Substitutions in a minibinder against a Gloeothece protein

The starting design was a 76-residue minibinder that laid two helices against the methylmalonic aciduria and homocystinuria type D protein of Gloeothece.

Target sequence, possibly one domain of the protein: MNMEVQISVHPPTDYVKTNFKNFLPDWSSPRVSVIIVLQRSQLPLNNQGTEVEKEKSRLRKRFIYFGCALSRALDEKGFVTDLLDPRSGYALFSNQGTQTHDDSRVVNQLLKIPIIENSLCKPLVHPSWGTAVYPGILMSTAQAETIRPLMEKVALNKGWKI

Starting design: MSDEKLDRLVDEFEKLYEKGREKMKKNPDPAFKRAASSVLKMLFERAVDDILDDDDDDDDDFDFFDDEDLEILDEL

Computed backbone of the complex, before any changes:
């Protein structure tokens, strides 16, 4: 299956910097790159239901598979990297912090993608995909110039269409 | 690749992940935590690669992670 994705690298927002110790208590500094992975889902994600939860679970697994590969490539270059679990909002491999990360808020702030405020889950409204969009976040001490070629290589190796 | 095998792998990985988190809670050394995280990522990626390389998916009792994998975490 060809996955349609958009991946981008950004400096941290004030939300990330202010709350950084609560998200990643063992990391020494909020001087990180924020990596946004947007996956197009097979159905809109703005409703409740078993099919929406199945689709979110499928996309979470694909995010973790991609994120582990990218994270290991960055680890090999001497950088500290981790995934934020899109389901829980906690770091996947680092020590669990005291505060969950709000992926949609960070995507809205960095990419200016709107959020439906009157929904329980506050889904993103992608300009091309509508609410059929699933966000995932990695954080890394690596600079964007290091991350971008590695993320492109990993995406191609996994058969992702970026 | 079978989505059913990937689902089982993620479930088994969550068990291994929780064991690794318990070890990281007991040892606050950042170098240990980085090493433990790298091992967990390696084990997950290896298990996915094994699924992708295995054209014959008949084994319903396939163990993705074994005692040797846990020993790698213990050797840190």
């Amino acid at each position: 299956m060809n996955m349609e994705v958009q991946i981008s690298v950004h400096p941290p927002t004030d939300y990330v910097k202010t709350n950084f110790k609560n998200f990643l208590p063992d990391w020494s500094s909020p001087r990180v790159s924020v990596i946004i992975v947007l996956q197009r889902s097979q159905l809109p994600l703005n409703n409740q239901g078993t099919e929406v939860e199945k689709e979110k679970s499928r996309l979470r697994k694909r995010f973790i598979y991609f994120g582990c590969a990218l994270s290991r490539a960055l680890d090999e270059k001497g950088f500290v990297t981790d995934l934020l679990d899109p389901r829980s909002g906690y770091a996947l491999f680092s020590n669990q912090g005291t505060q969950t990360h709000d992926d949609s808020r960070v995507v809205n702030q960095l990419l200016k993608i709107p959020i439906i405020e009157n929904s329980l889950c506050k889904p993103l409204v992608h300009p091309s995909w509508g609410t059929a969009v699933y966000p995932g976040i990695l954080m890394s001490t690596a600079q964007a110039e290091t991350i971008r070629p590695l993320m492109e290589k990993v995406a191609l190796n996994k058969g992702w269409k970026i | 690749m079978s989505d059913e095998k990937l689902d089982r792998l993620v479930d088994e990985f969550e068990k291994l992940y929780e064991k690794g988190r318990e070890k990281m809670k007991k040892n606050p050394d950042p170098a240990f935590k980085r090493a433990a995280s790298s091992v967990l990522k390696m084990l997950f990626e290896r298990a996915v690669d094994d699924i992708l390389d295995d054209d014959d998916d008949d084994d319903d009792d396939f163990d993705f992670f074994d005692d040797e994998d846990l020993e790698i975490l213990d050797e840190l």

On the binder's first helix, Asp3, Asp7 and Glu14 paired with basic target residues, while Phe13 and Tyr17 lay against the target loop bearing Leu92 and Phe93. The second helix set Leu40 against that loop, and Lys41, Phe44, Glu45, Val48 and Leu52 along the target helix spanning Ile64 to Asp75. All structures, and every gain, loss or preservation of binding, were computed rather than measured.

The first mutant changed binder Lys33 to Leu and Phe44 to Gln, and computed binding went down. Lys33 had formed a salt bridge with target Asp26, and Phe44 had covered target Ile64, Tyr65 and Cys68. The mutant could not be placed reliably. Losing the charge pair or putting an amide on a largely nonpolar patch could each have been costly.

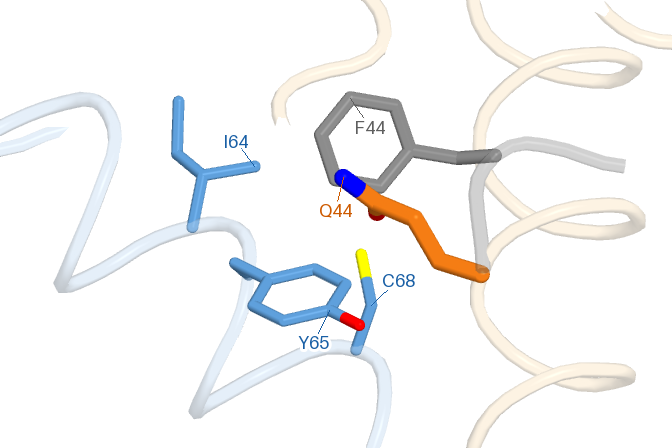
Phe44 to Gln beside target Ile64, Tyr65 and Cys68, with the old side chain gray, the new one orange and target residues blue. Dashes in these pictures mark polar contacts in a single prediction; the description keeps to bonds found in a majority of the models.

Changing Arg21 to Ser and Met42 to Asp was computed to be unfavorable. Arg21 had donated a hydrogen bond to target Gln96, and Met42 had rested on target Arg72. Both replacements may have been too short to reach those partners, but no dependable pose emerged to show this.

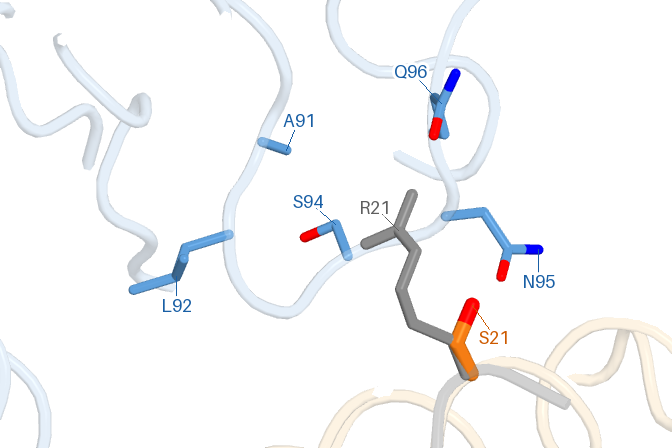
Arg21 to Ser, overlaid on the earlier pose, near target Ser94, Asn95 and Gln96.

Asp7 to Glu left computed binding about the same. The aspartate had lain against target Lys61 in a salt bridge. Glutamate kept the negative charge on a longer arm, although the mutant's placement was too uncertain to tell whether the pairing survived.

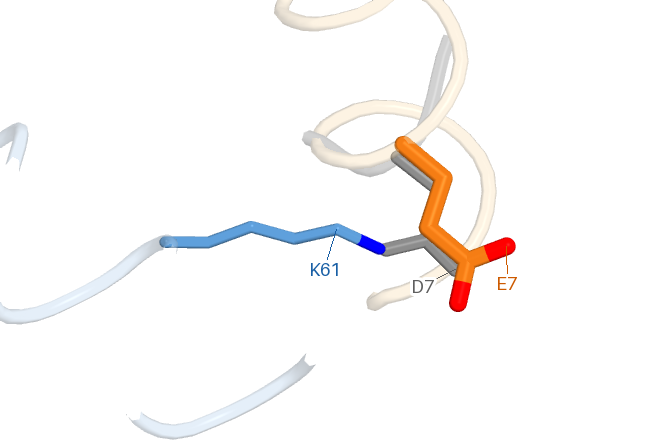
Asp7 to Glu, overlaid on the earlier pose, with target Lys61.

A mutant combining Asp3 to Ser and Tyr17 to Phe was expected neither to help nor to hurt. Position 3 lost its salt bridge to target Arg62. Phe17 still lay against target Leu92 and Phe93, but lacked the hydroxyl that had bonded to the Leu92 backbone. Neither polar link appeared essential.

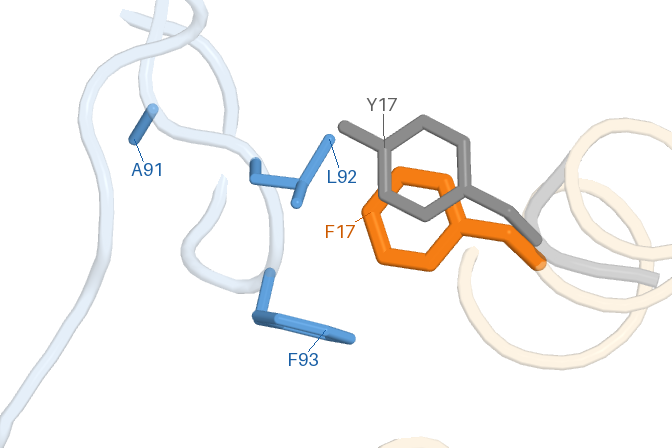
Tyr17 to Phe beside target Ala91, Leu92 and Phe93.

With Lys41 to Glu and Val48 to Ile, computed binding fell. Lys41 had formed a salt bridge with target Asp75 and hydrogen bonds to target Ser71 and the Thr81 backbone, while Val48 had touched target Tyr65. The mutant had no trustworthy pose. Placing an acid opposite Asp75 seemed a likelier cause than enlarging the valine, though the two substitutions were not separated.

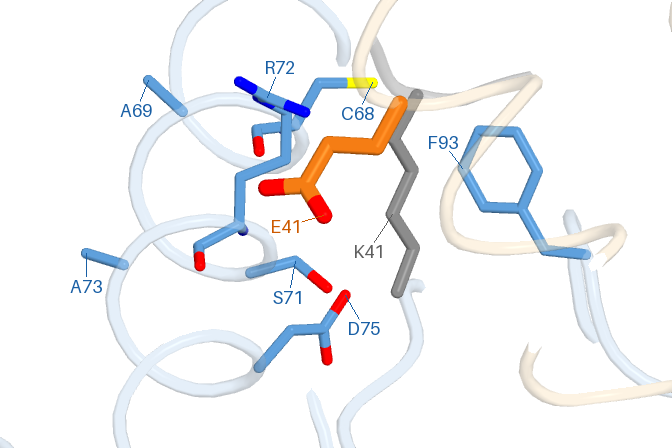
Lys41 to Glu, overlaid on the earlier pose, among target Ser71, Arg72, Asp75 and Phe93.

Val10 to Ile together with Ser37 to Asn was computed to be neutral. The binder shifted, and position 10 moved from target Lys61 to target Leu92. Asn37 did not keep the serine's hydrogen bond to the target Phe93 backbone, and binder Asp7 and Glu14 lost salt bridges to target Lys61 and Arg60. New packing, including binder Phe44 against target Leu92, may have compensated.

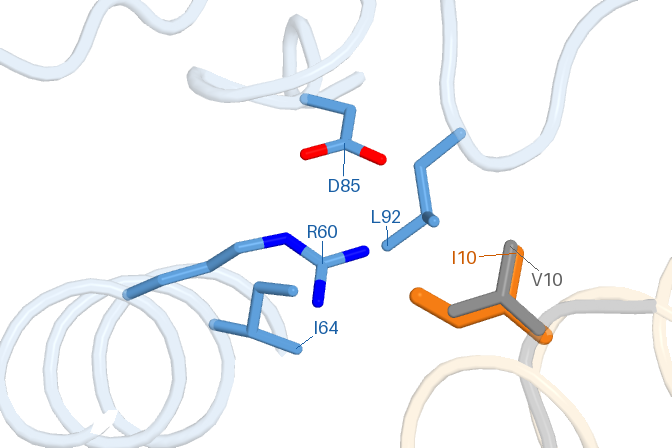
Val10 to Ile near target Arg60, Ile64 and Leu92, with the old binder overlaid on the new pose.

Replacing Tyr17 with Trp made little difference to computed binding. Like the tyrosine, the tryptophan lay against target Leu92 and Phe93 and donated a hydrogen bond to the Leu92 backbone. The loop apparently had room for a larger ring without rewarding it.

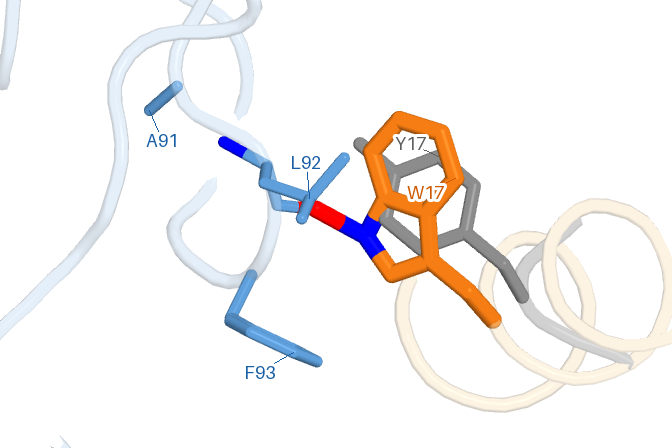
Tyr17 to Trp beside target Ala91, Leu92 and Phe93.

Ser38 to Leu was expected to have little effect. The serine had only grazed target Arg72, whereas leucine reached far enough to lie against target Arg72 and Asp75. Nonpolar contact with these charged side chains seemed to be worth little by itself.

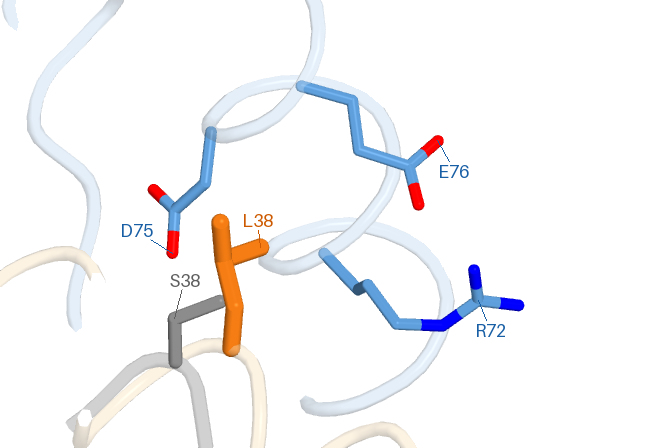
Ser38 to Leu near target Arg72, Asp75 and Glu76.

Computed binding held steady when Asp3 became Asn and Leu6 became Ala. The uncharged Asn3 gave up the salt bridge to target Arg62 and merely brushed target Arg58. Ala6 kept only a trace of the leucine's contact with target Lys61, and binder Asp7 also stopped packing against that lysine. This end of the first helix probably carried little of the load.

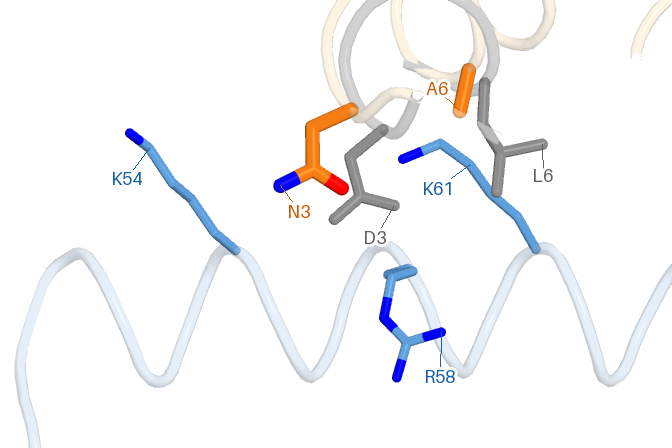
Asp3 to Asn and Leu6 to Ala near target Lys54, Arg58 and Lys61, with the old binder overlaid on the new pose.

On its own, Tyr17 to Phe was computed to be neither favorable nor unfavorable. The hydrogen bond to the target Leu92 backbone disappeared, while the ring stayed against target Leu92 and Phe93. Since Tyr, Trp and Phe fared alike, their shared aromatic packing seemed sufficient here.

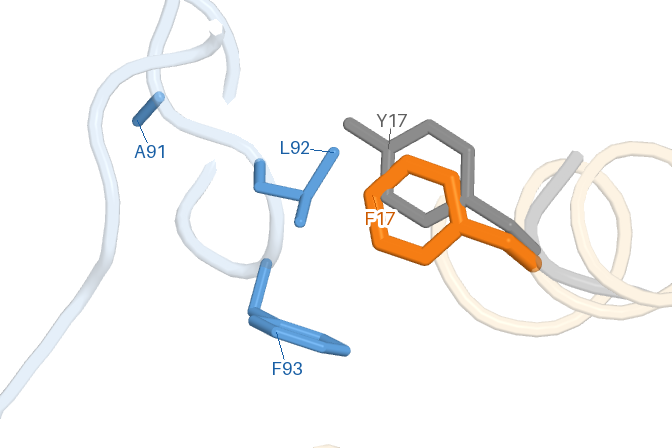
Tyr17 to Phe with target Ala91, Leu92 and Phe93.

Glu45 to Gln preserved computed binding. The glutamate's salt bridges to target Arg72 and Lys158 were lost, but the amide bonded to the target Cys68 backbone and lay along Arg72. Binder Lys41 and Met42 came away from that arginine, while Met1 and Leu6 gained contact with target Tyr65. These exchanges may have balanced, and the starting design remained the best design so far.

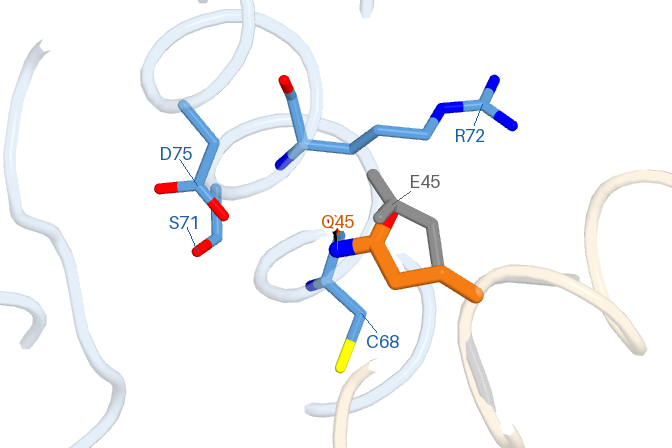
Glu45 to Gln near target Cys68 and Arg72, with the old binder overlaid on the new pose.

Shrinking Phe44 to Val was computed to be roughly neutral. The ring had spanned target Ile64, Tyr65 and Cys68, and the valine's contacts could not be assigned with confidence. A smaller nonpolar side chain may have been enough for this patch.

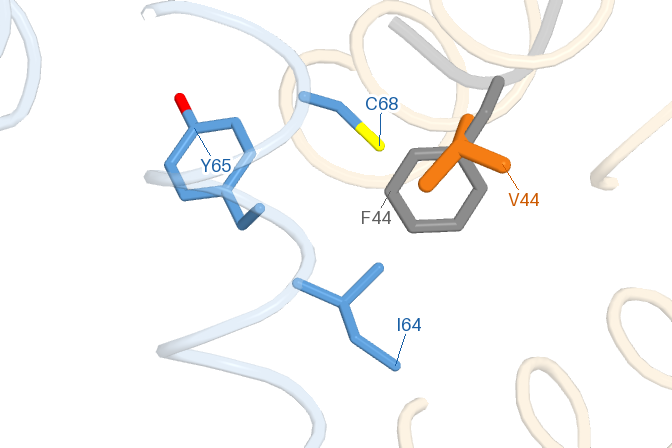
Phe44 to Val beside target Ile64, Tyr65 and Cys68.

When Leu52 was changed to Glu, computed binding went up sharply. Leucine had simply rested on target Tyr65. Glutamate kept that contact, added a hydrogen bond to the tyrosine and formed a salt bridge with target Lys158, so its carboxylate probably satisfied polar groups that leucine could not. Elsewhere, binder Asp3 gained a salt bridge to target Arg58, and Lys33 lost its own to target Asp26. This mutant became the best design so far, and Glu52 was carried forward.

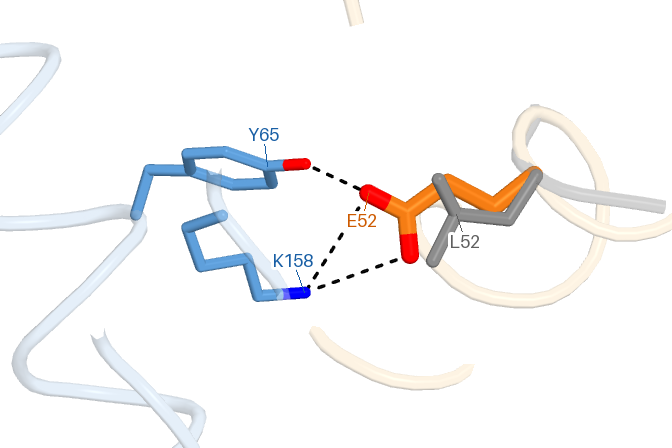
Leu52 to Glu with target Tyr65 and Lys158, the old binder overlaid on the new pose.

On that background, Leu6 to Phe with Phe44 to Tyr was expected to hurt. Phe6 kept contact with target Lys61 and Arg62 but lost Tyr65. Tyr44 stayed on target Ile64, exchanged target Cys68 for Tyr65 and bonded to the target Lys61 backbone. Binder Met1 and Asp3 left target Tyr65 and Arg58, respectively, suggesting that added bulk at one or both positions disturbed the binder's N-terminal end.

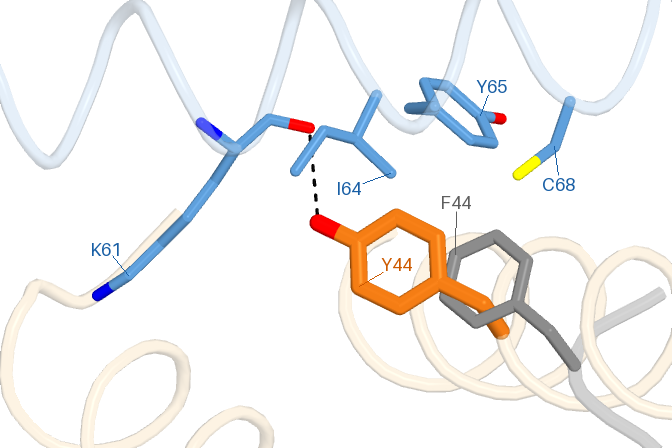
Phe44 to Tyr among target Lys61, Ile64, Tyr65 and Cys68.

Arg21 to Lys combined with Ser37 to Gly was computed to be favorable. Arg21 had by then been bonding to the backbone of target Phe93 and Ser94, and Ser37 to that of Phe93. Both new residues only skimmed this loop, so the contacts did not explain the gain. The pair joined Glu52 in the best design so far.

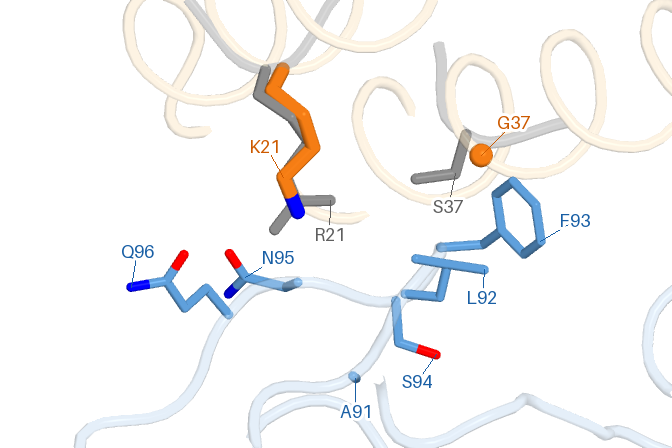
Arg21 to Lys and Ser37 to Gly along target residues Ala91 to Gln96.

Leu40 to Met and Asp49 to Pro together sent computed binding steeply down. Leu40 had leaned on target Phe93, and Asp49 had paired with target Arg72. No reliable pose was found for the mutant. Proline removed a charge and, lacking a backbone amide hydrogen, may have distorted the second helix, although methionine could have shared the blame.

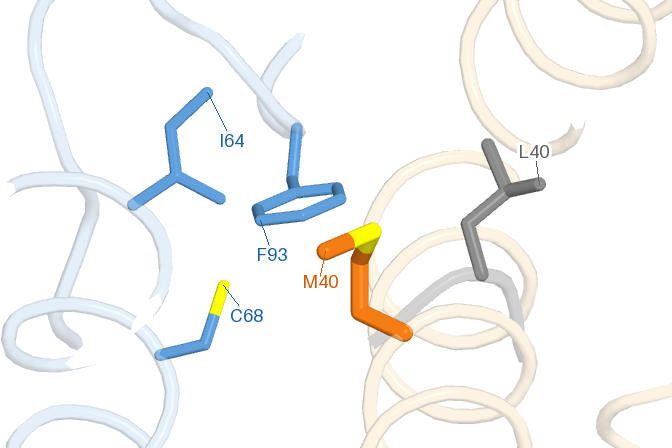
Leu40 to Met, overlaid on the earlier pose, near target Ile64, Cys68 and Phe93.

Shortening Glu14 to Asp left computed binding essentially unchanged. Glutamate had formed salt bridges with target Arg60 and Arg87, which aspartate scarcely reached. Those pairs apparently contributed little, as is common where water competes for charged groups.

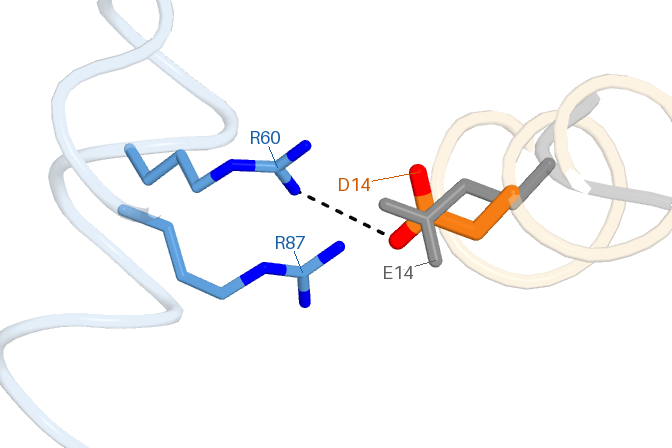
Glu14 to Asp with target Arg60 and Arg87.

A mutant carrying Asp7 to Glu and Lys21 to Ile was expected to bind about as well as the best design so far. Glu7 still lay against target Lys61, though without the salt bridge. Ile21 reduced the lysine's faint contacts with the target loop to a light touch on Leu92. Neither that salt bridge nor a charge at position 21 seemed necessary.

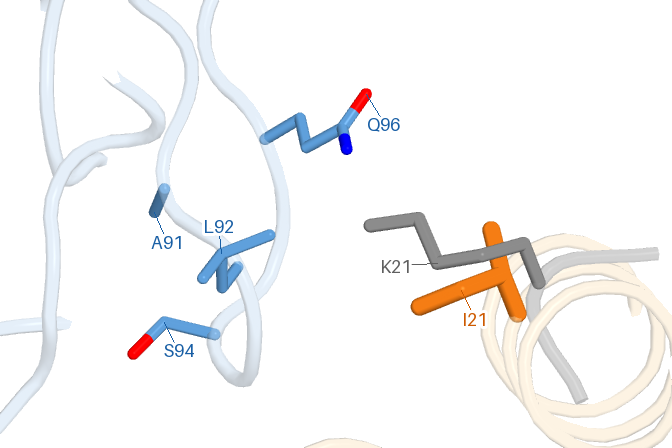
Lys21 to Ile near target Ala91, Leu92, Ser94 and Gln96.

Lys33 to His with Ser38 to Leu was expected to help. Lys33 had bonded to target Asn95, whereas His33 stayed against Asn95 and hydrogen-bonded to target Asp26. Leu38 reached target Asp75, where serine had made no lasting contact. Binder Pro30 and Arg34 also engaged target Asp26 and Asp75, respectively, while Glu14 and Glu45 lost salt bridges. Leu38 alone had been neutral, but on an earlier background, so the gain could have come from histidine or from the combination. Both were kept.

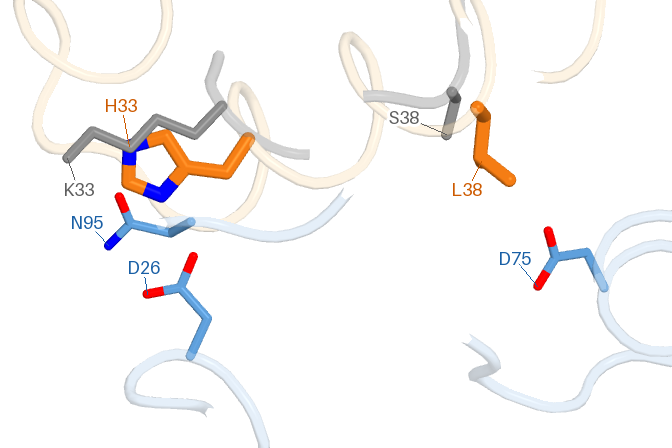
Lys33 to His and Ser38 to Leu with target Asp26, Asp75 and Asn95.

This mutant was the best design overall, carrying Arg21 to Lys, Lys33 to His, Ser37 to Gly, Ser38 to Leu and Leu52 to Glu. Its computed binding was far better than that of the starting design, and its interface was predicted with confidence.

Final design: MSDEKLDRLVDEFEKLYEKGKEKMKKNPDPAFHRAAGLVLKMLFERAVDDIEDDDDDDDDDFDFFDDEDLEILDEL

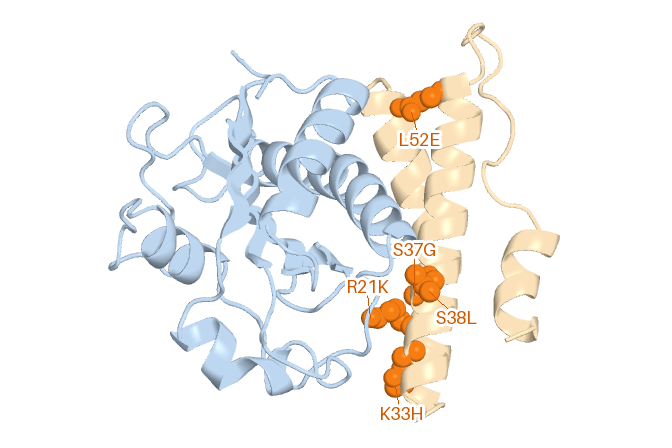
The final complex, with the target pale blue, the binder pale orange and side chains that differ from the start as orange spheres.

The predictions favored a binder that surrounded target Phe93 with nonpolar groups: Phe13, Leu40 and an aromatic ring at position 17, where Tyr, Phe and Trp all served. Along the target helix, they favored a nonpolar residue at binder position 44, lysine at 41 facing target Ser71 and Asp75, and, most clearly, glutamate at 52 joining target Tyr65 and Lys158. Binder Lys21 with Gly37, and His33 with Leu38, were favorable as pairs, while the salt bridges from positions 3, 7, 14 and 45 appeared dispensable.

The substitutions to avoid were less certain, because every predicted loss came from a double mutant. The likeliest liabilities were an acid at position 41, proline within the second helix, a polar group at 44 and added bulk at 6 and 44 together, along with short polar side chains at both 21 and 42.